Target, a DUF6314 domain-containing protein from Pseudooceanicola: MNLNDFEGIWALERQVSNAIGPDAVFAGHARFVQDEEGLILTEEGRMTIEGQVPMQGVRQYLWRQEGADIVVLFDDGRFFHRFHPDGTPEAGHDCAPDVYQVAYDFTAWPVWTARWQVVGPRKDYLMTSRYTRA
Starting binder, a nanobody: EVQLQESGGGLVQAGGSLRLSCAASGSPLSSFNDGWYRQAPGKQREVVAVIATLGLTIYVDSVKGRFTISRDNAKNTVYLQMNSLKPEDTAVYYCNVGNVFFATEQEWGKGTLVTVSS

Predicted starting complex, target first:
């Protein structure tokens, strides 16, 4: 696959399994829209943190094609991580004192998943996201 | 240890805007999930907005589309931009680091009063 295969609207379901705080669920959409250099990813939906009323959650990244890889940037253009969009790629992002690791699974395309493991002095959670065509 | 200083509260007419600031010292705010809470007279303190890691922002329904949380890491400051203010937004607004949702340790500011007149 390449960058353009992601374009459009995806239904997004996400679960947060938190070792040091409440669990959370999210349901919403991921929208990939073209810009001048690739795609803008916007995730928006309803987040329910255990013990709290539902709230709105928003997240945005920039996705860019570099050769066979996808490069993911934060919305201000800073580098986040890169991966090959095939099979079960893994990547990491160190933001001391925290460590972020992601495992993607594209083997059931167009259904795909991302699993983030986040560990730091004040963080210890697993976030699993499932994307399906809307 | 983190020390927090809120500012920017005051009296404003309905439909107006205010920007709250929470300056931190002692530790970088980027290491935390940061948030704004509010407490109206006779009510429990409630979440307003949270800025988490990886670019996630979270808003209570009553403020979504009107309030924006942001962070300036160079100034170690979290902001709450409040637009289209309503009388029901009247409350003392508190800055919080450690995020009551995800951490066991939290630091709170002393609060800043926002009064929205009709």
């Amino acid at each position: 696959m390449n960058l353009n295969d992601f374009e459009g609207i995806w239904a997004l379901e996400r679960q947060v399994s938190n070792a040091i705080g409440p669990d959370a669920v999210f349901a919403g959409h991921a929208r990939f829209v073209q810009d001048e250099e690739g795609l803008i990813l916007t995730e928006e939906g309803r987040m329910t943190i255990e013990g709290q009323v539902p709230m709105q959650g928003v997240r945005q990244y920039l996705w860019r094609q570099e050769g066979a890889d996808i490069v993911v940037l934060f919305d201000d253009g800073r580098f986040f991580h890169r991966f090959h969009p095939d099979g079960t790629p893994e990547a990491g992002h160190d933001c001391a004192p925290d460590v972020y690791q992601v495992a993607y699974d594209f083997t059931a395309w167009p259904v795909w998943t991302a699993r983030w493991q986040v560990v730091g002095p004040r963080k210890d959670y697993l976030m699993t996201s499932r994307y399906t065509r809307a | 240890e983190v020390q927090l200083q809120e500012s920017g509260g005051g009296l404003v007419q309905a439909g107006g805007s205010l920007r709250l600031s929470c300056a931190a010292s002692g530790s970088p705010l980027s290491s935390f999930n940061d948030g704004w809470y509010r407490q109206a007279p006779g009510k429990q303190r409630e979440v307003v907005a949270v800025i988490a890691t990886l670019g996630l922002t979270i808003y209570v329904d009553s403020v979504k589309g009107r309030f924006t949380i942001s962070r300036d890491n160079a100034k170690n400051t979290v902001y709450l931009q409040m637009n289209s203010l309503k009388p029901e937004d009247t409350a003392v607004y508190y800055c919080n680091v450690g995020n009551v949702f995800f951490a066991t340790e939290q630091e709170w500011g002393k609060g800043t009063l926002v009064t929205v007149s009709s």

Both chains are numbered sequentially, so nanobody positions do not follow an antibody scheme. All structures here are computed models, and whether a mutation helps or hurts binding is likewise a computed prediction that no experiment has checked.

The site on the target is mostly a strand surface. Met47, Ile49, Met55 and Val58 give it a greasy centre, Tyr61, Phe80 and Tyr100 add a more aromatic side, and charged residues sit around them: Glu44, Arg46, Arg122 and Lys123. In the starting model, the binder's CDR2 lies along this surface. Its Thr57 and Tyr59 pair backbone to backbone with the target's Val58 and Gln56, while Leu54, Leu56 and Ile58 cover nonpolar patches. CDR3 adds Phe101 over Ile49, Gln52 and Met55, and Glu105 in a salt bridge with Arg122. Framework Asp61 and Lys64 form salt bridges with Arg46 and Glu44.

The first mutant carries Y59N, late in CDR2, where the binder's Tyr59 pairs through its backbone with the target's Gln56. Introduced into the running best, Y59N is predicted to produce a loss in binding to the target. Asn59 keeps the same backbone pairing, so the listed contacts do not explain the loss; the smaller, more polar side chain may simply suit this spot less well than an aromatic ring.

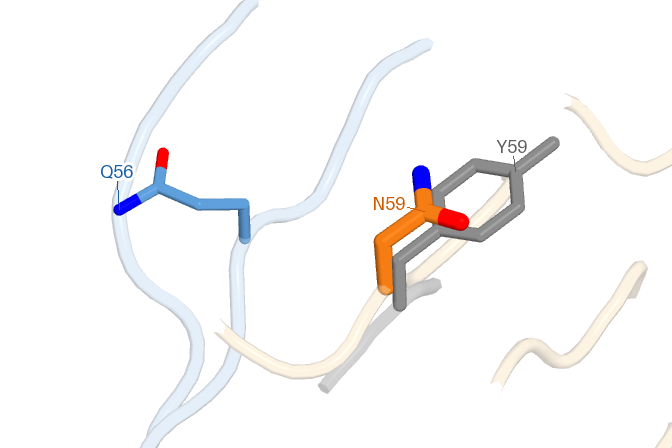
Y59N in close-up, with the binder's old side chain in gray, the new one in orange and the target's Gln56 in blue. Here and below, any dashes link polar atoms that lie close in one sampled model; the discussion ignores those that don't recur across predictions.

The next mutant combines F32L in CDR1, L54F in CDR2 and T104V in CDR3. Phe32 lies against the target's Arg122; Leu54 bonds through its backbone to Tyr61 and covers Phe80 and Tyr100; Thr104 has no steady contact. Introduced into this binder, the trio is a large setback for predicted binding. The model no longer settles on a trustworthy arrangement, so there are no new contacts to read. A bulkier ring at 54 may fit poorly, but the three mutations are not separated.

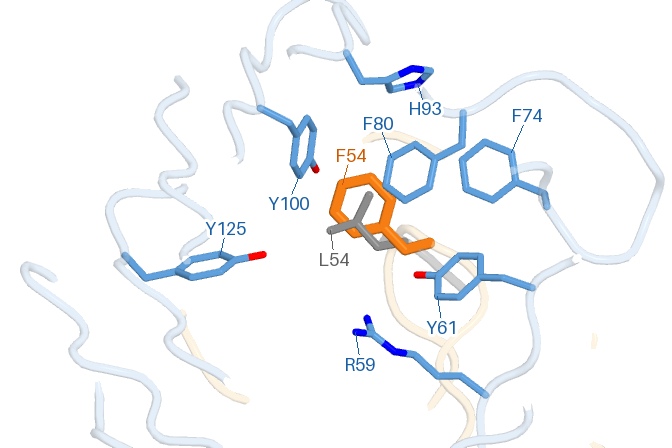
L54F in close-up, with the target's Arg59, Tyr61, Phe74, Phe80, His93, Tyr100 and Tyr125.

Another triple mutant joins N33G in CDR1 with G55P and L56Y in CDR2. Asn33 only grazes the target's Lys123, Gly55 lightly meets Val58 and Arg59, and Leu56 covers Met47 and Gly57. When the three are introduced into the running best, predicted binding to the target is greatly weakened. Again the modelled complex is unreliable. Proline restricts the backbone and tyrosine is much larger than leucine, so either could disturb CDR2, though the mutant cannot say which matters.

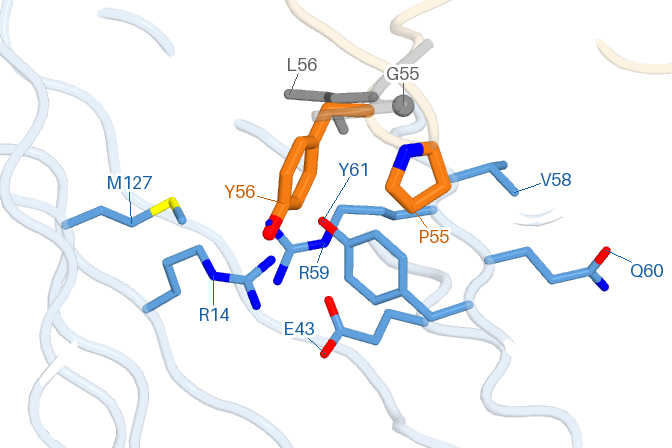
L56Y and G55P laid onto the earlier design's pose, near the target's Arg14, Glu43, Val58, Arg59, Gln60, Tyr61 and Met127.

E105D is a single mutation in CDR3, at the glutamate that forms a salt bridge with the target's Arg122. Introduced into the running best, it is predicted to produce no real net change in binding to the target. Asp105 has the same charge but a shorter side chain, and it makes no steady contact. The salt bridge therefore seems to contribute little to the prediction.

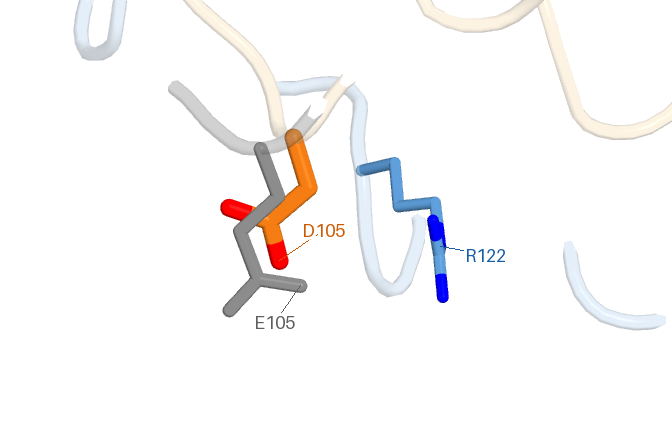
E105D in close-up, with the target's Arg122.

The following mutant combines F32L, Y59I and F101Y. Phe32 touches the target's Arg122, Tyr59 pairs with Gln56 through its backbone, and Phe101 covers Ile49, Gln52 and Met55. Introduced into this binder, the set is a setback for predicted binding. Leu32 and Ile59 keep their predecessors' contacts, and Thr53 gains a hydrogen bond to Lys123, but Tyr101 retains only Ile49. The added hydroxyl may be less welcome on this nonpolar patch, although the other two mutations could also contribute.

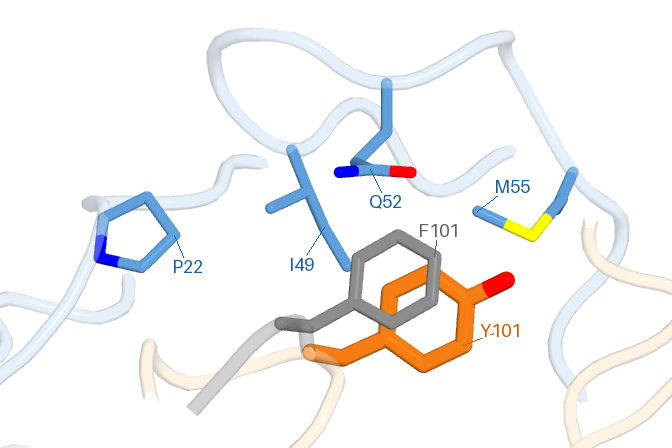
F101Y in close-up, with the target's Pro22, Ile49, Gln52 and Met55.

I58L changes one CDR2 residue whose side chain rests on the target's Met47 and Met55. When it is introduced into the running best, predicted binding to the target is improved, so Leu58 is carried forward. Leu58 touches the same two methionines, and the binder's Asp61 gains a hydrogen bond to Gln56. Leucine and isoleucine are equally greasy, so the likely benefit is a better fit of shape.

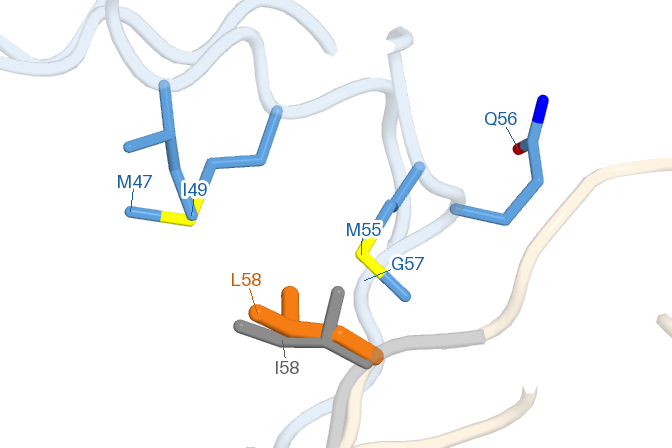
I58L in close-up, with the target's Met47, Ile49, Met55, Gln56 and Gly57.

G55D puts an acid at a CDR2 glycine that only brushes the target's Val58 and Arg59. Introduced into the running best, it is predicted to produce essentially no net change in binding to the target. Asp55 now rests on Phe74 but lies close to the like-charged Asp75, and the new contact and the repulsion may roughly cancel.

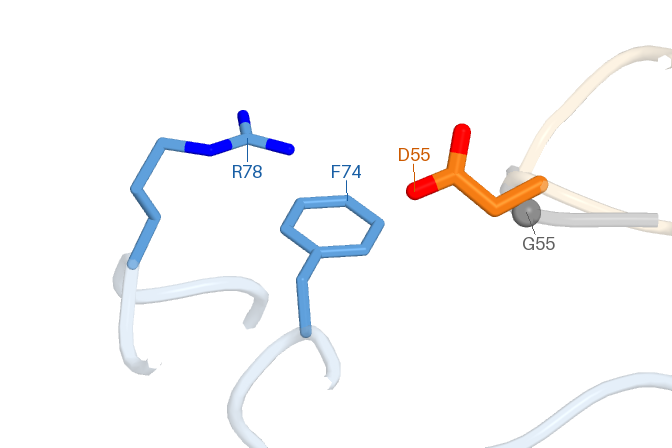
G55D in close-up, with the target's Phe74 and Arg78.

Next come T53E and T57L in CDR2 with N99Y in CDR3. Thr53 touches the target's Tyr100 and Lys123 and hydrogen-bonds to Tyr125; Thr57 pairs with Val58 through its backbone and adds a side-chain hydrogen bond to that residue's backbone; Asn99 only skims Ile20 and Arg122. Introduced into this binder, the trio is an improvement for predicted binding, and all three mutations are carried forward. Glu53 forms a salt bridge with Lys123 and hydrogen bonds to Tyr100 and Tyr125. Leu57 keeps the backbone pairing and covers Val58, while Tyr99 lies on Arg122, a contact that Phe32 gives up. Opposite charges at 53 and Lys123 offer a plausible reason, but the gain belongs to the set.

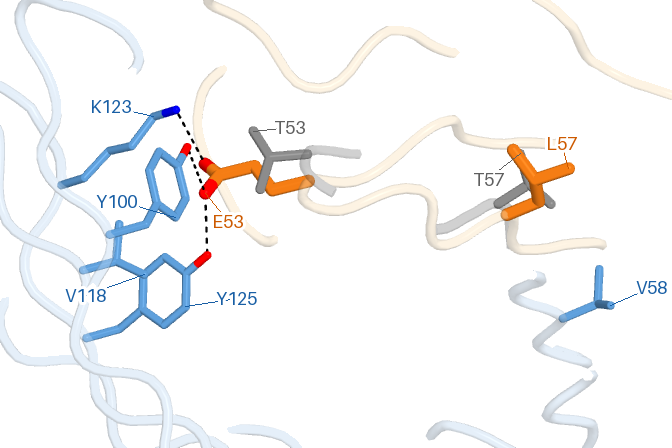
T53E and T57L in close-up, with the target's Val58, Tyr100, Val118, Lys123 and Tyr125.

The next mutant carries S31F in CDR1 with E53P and G55D in CDR2. Ser31 barely reaches the target's Lys123, Glu53 holds the salt bridge and hydrogen bonds just described, and Gly55 brushes Val58 and Arg59. When the three are introduced into the running best, predicted binding to the target is weakened. Phe31 reaches Pro97 and Asp55 forms a salt bridge with Arg78, but Pro53 touches only Tyr125. Proline cannot replace glutamate's charge, which may outweigh those gains.

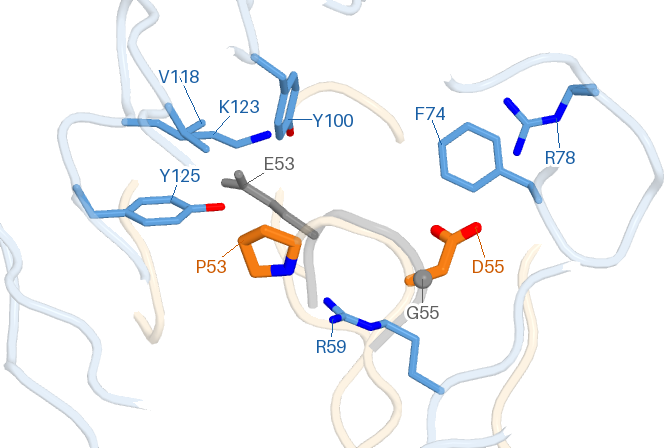
E53P and G55D in close-up, with the target's Arg59, Phe74, Arg78, Tyr100, Val118, Lys123 and Tyr125.

E53Y, G55E and Y59F follow together, all in CDR2. The starting points are Glu53 with its polar network, Gly55 with its light contacts, and Tyr59 with its backbone pairing to the target's Gln56. Introduced into the running best, they are predicted to produce about no net change in binding to the target. The pose shifts: Tyr53 covers Val16, Met47, Ile49 and Tyr125 and bonds to the backbone of Pro22, Glu55 hardly touches Arg59, and Phe59 keeps the pairing. Aromatic contact may compensate for the lost charge pair, but only in this altered pose.

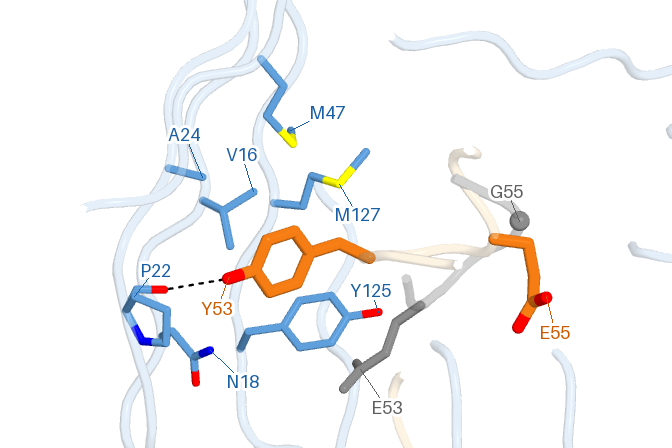
E53Y and G55E, with the old binder laid onto the new pose, near the target's Val16, Asn18, Pro22, Ala24, Met47, Tyr125 and Met127.

S31E tests CDR1 alone, at the serine that barely reaches the target's Lys123. Introduced into this binder, it is a roughly neutral change for predicted binding. Glu31 finds no steady partner despite its charge, while Phe101 gains a backbone hydrogen bond to Asn18. The new side chain probably stays too far from the target to matter much.

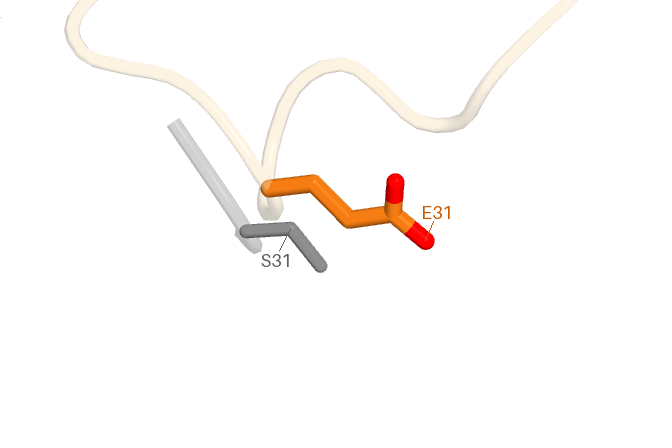
S31E in close-up, with no target residue near enough to be drawn.

G55T and L58D in CDR2 are then joined by V100F in CDR3. Gly55 makes only light contacts, Leu58 covers the target's Met47 and Met55, and Val100 lies on Tyr125. When the three are introduced into the running best, predicted binding to the target is greatly weakened. The pose shifts; Asp58 leaves both methionines and touches Gly57, Thr55 makes only glancing contacts, and Phe100 reaches Val16, Met47 and Tyr125. A charged side chain is a poor match for the methionine patch, a likely but not isolated cause.

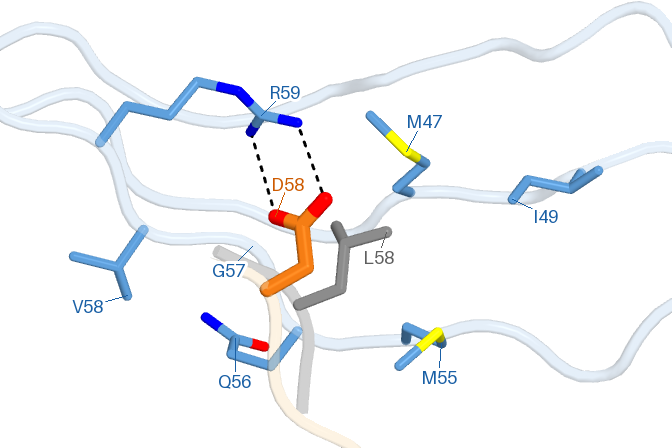
L58D in close-up, with the target's Met47, Ile49, Met55, Gln56, Gly57, Val58 and Arg59.

Another mutant combines S31F, L56Q and V100L. Ser31 is at the edge, Leu56 covers the target's Met47, Gly57 and Arg59, and Val100 lies on Tyr125. Introduced into the running best, the set is predicted to produce about no net change in binding to the target. Phe31 only grazes Ala96, Gln56 bonds to the backbone of Val58 and stays on Arg59, and Leu100 moves to Ile49. The new hydrogen bond may offset the lost nonpolar contact.

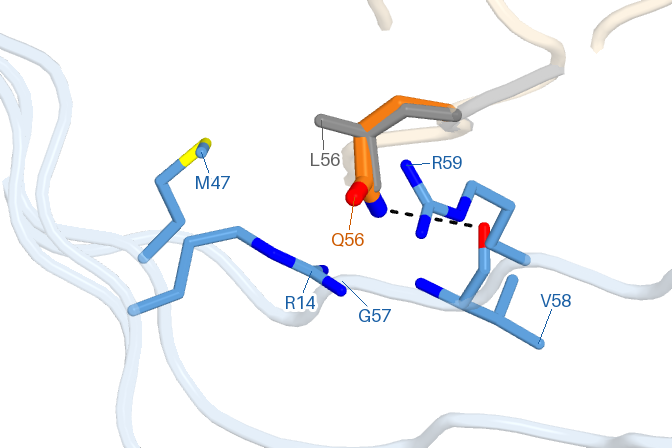
L56Q in close-up, with the target's Arg14, Met47, Gly57, Val58 and Arg59.

L57P is a single mutation at the CDR2 leucine that pairs with the target's Val58 through its backbone and covers it with its side chain. Introduced into this binder, it is a setback for predicted binding. Pro57 has only slight contacts, and Glu53 loses its salt bridge with Lys123 and its hydrogen bond to Tyr100. Proline has no backbone N-H to offer, which probably spoils the pairing.

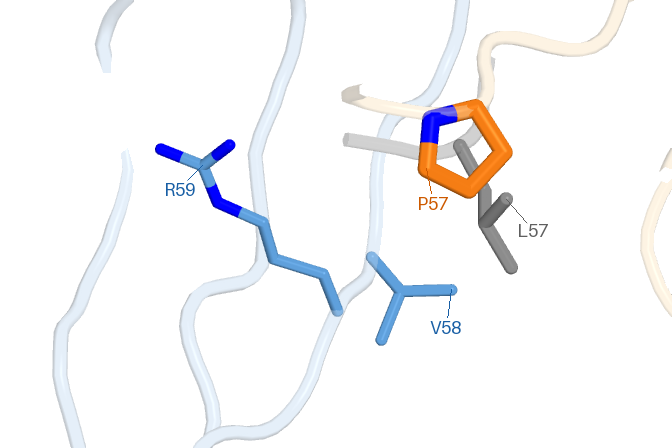
L57P in close-up, with the target's Val58 and Arg59.

E53N, L54V and L57H also fall in CDR2. Glu53 bridges to the target's Lys123, Leu54 covers Phe80, Tyr100 and Trp116, and Leu57 pairs with and covers Val58. When the three are introduced into the running best, predicted binding to the target is weakened. Asn53 keeps one hydrogen bond to Lys123, Val54 loses Trp116 but gains Phe74, and His57 retains only the backbone pairing. Neutral asparagine cannot form the salt bridge, one likely contributor among three.

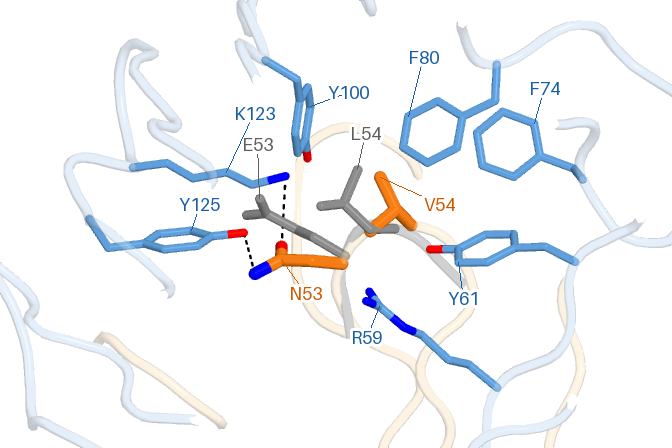
L54V and E53N in close-up, with the target's Arg59, Tyr61, Phe74, Phe80, Tyr100, Lys123 and Tyr125.

The next mutant brings together G55E, L56R and F101M. Gly55 brushes the target's Val58 and Arg59, Leu56 covers Met47, Gly57 and Arg59, and Phe101 lies on Val16 and Met47. Introduced into the running best, the set is predicted to produce a loss in binding to the target. Glu55 gains a salt bridge with Arg78 and Met101 still finds Met47 and Ile49, but Arg56 sits near Arg14 and Arg59. Repulsion between like charges may contribute.

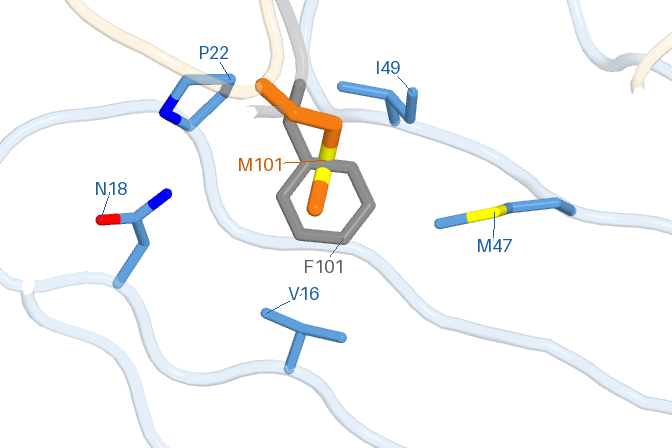
F101M in close-up, with the target's Val16, Asn18, Pro22, Met47 and Ile49.

S31F finally appears alone, at the CDR1 serine that barely reaches the target's Lys123. Introduced into this binder, it is an approximately neutral change for predicted binding. Phe31 only skims Ala96 and Lys123, so its extra bulk probably finds too little surface to help.

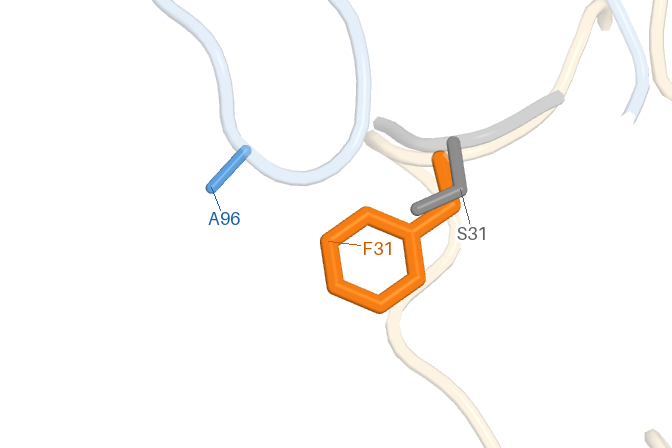
S31F in close-up, with the target's Ala96.

The overall best is therefore the starting nanobody with I58L, T53E, T57L and N99Y, and its predicted binding is far better than the start's.

Final binder: EVQLQESGGGLVQAGGSLRLSCAASGSPLSSFNDGWYRQAPGKQREVVAVIAELGLLLYVDSVKGRFTISRDNAKNTVYLQMNSLKPEDTAVYYCNVGYVFFATEQEWGKGTLVTVSS

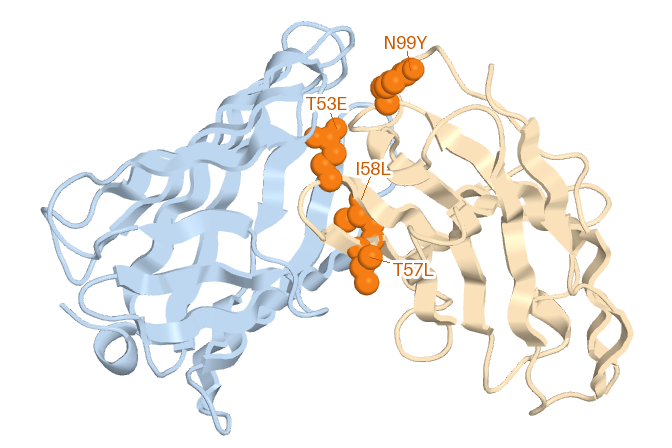
The whole final complex, with the target in pale blue, the binder in pale orange and the side chains that differ from the start as orange spheres.

The predictions favor a binder that lays CDR2 along the target's strand surface. Position 58 needs a nonpolar side chain over Met47 and Met55, with leucine ahead of isoleucine; the mutant with aspartate there does far worse, though it carries other mutations. Position 57 needs a residue that keeps the backbone pairing with Val58: leucine is in the best design, and proline alone is a setback. At 53, glutamate suits Lys123, Tyr100 and Tyr125. Mutants with proline or asparagine there lose ground, while tyrosine holds level in a shifted pose, always alongside other mutations.

At 59, an aromatic residue looks safest, since asparagine alone weakens predicted binding even with the pairing intact. Leucine at 54 and phenylalanine at 101 are worth keeping, because every mutant that replaces either one does worse, though never as a single mutation. Position 56 accepts glutamine in one neutral combination, but arginine, near the target's own arginines, and bulky tyrosine appear only in losing ones. Tyr99 offers contact with Arg122, but its own share of the gain is unknown.

Positions 31 and 105 leave more freedom: phenylalanine or glutamate at 31, and aspartate at 105, change little on their own. Aspartate at 55 is also tolerated alone, yet new contacts there bring no predicted gain. The main things to avoid are charge on the methionine patch, proline where CDR2 pairs with the target, and extra positive charge beside Arg14 and Arg59.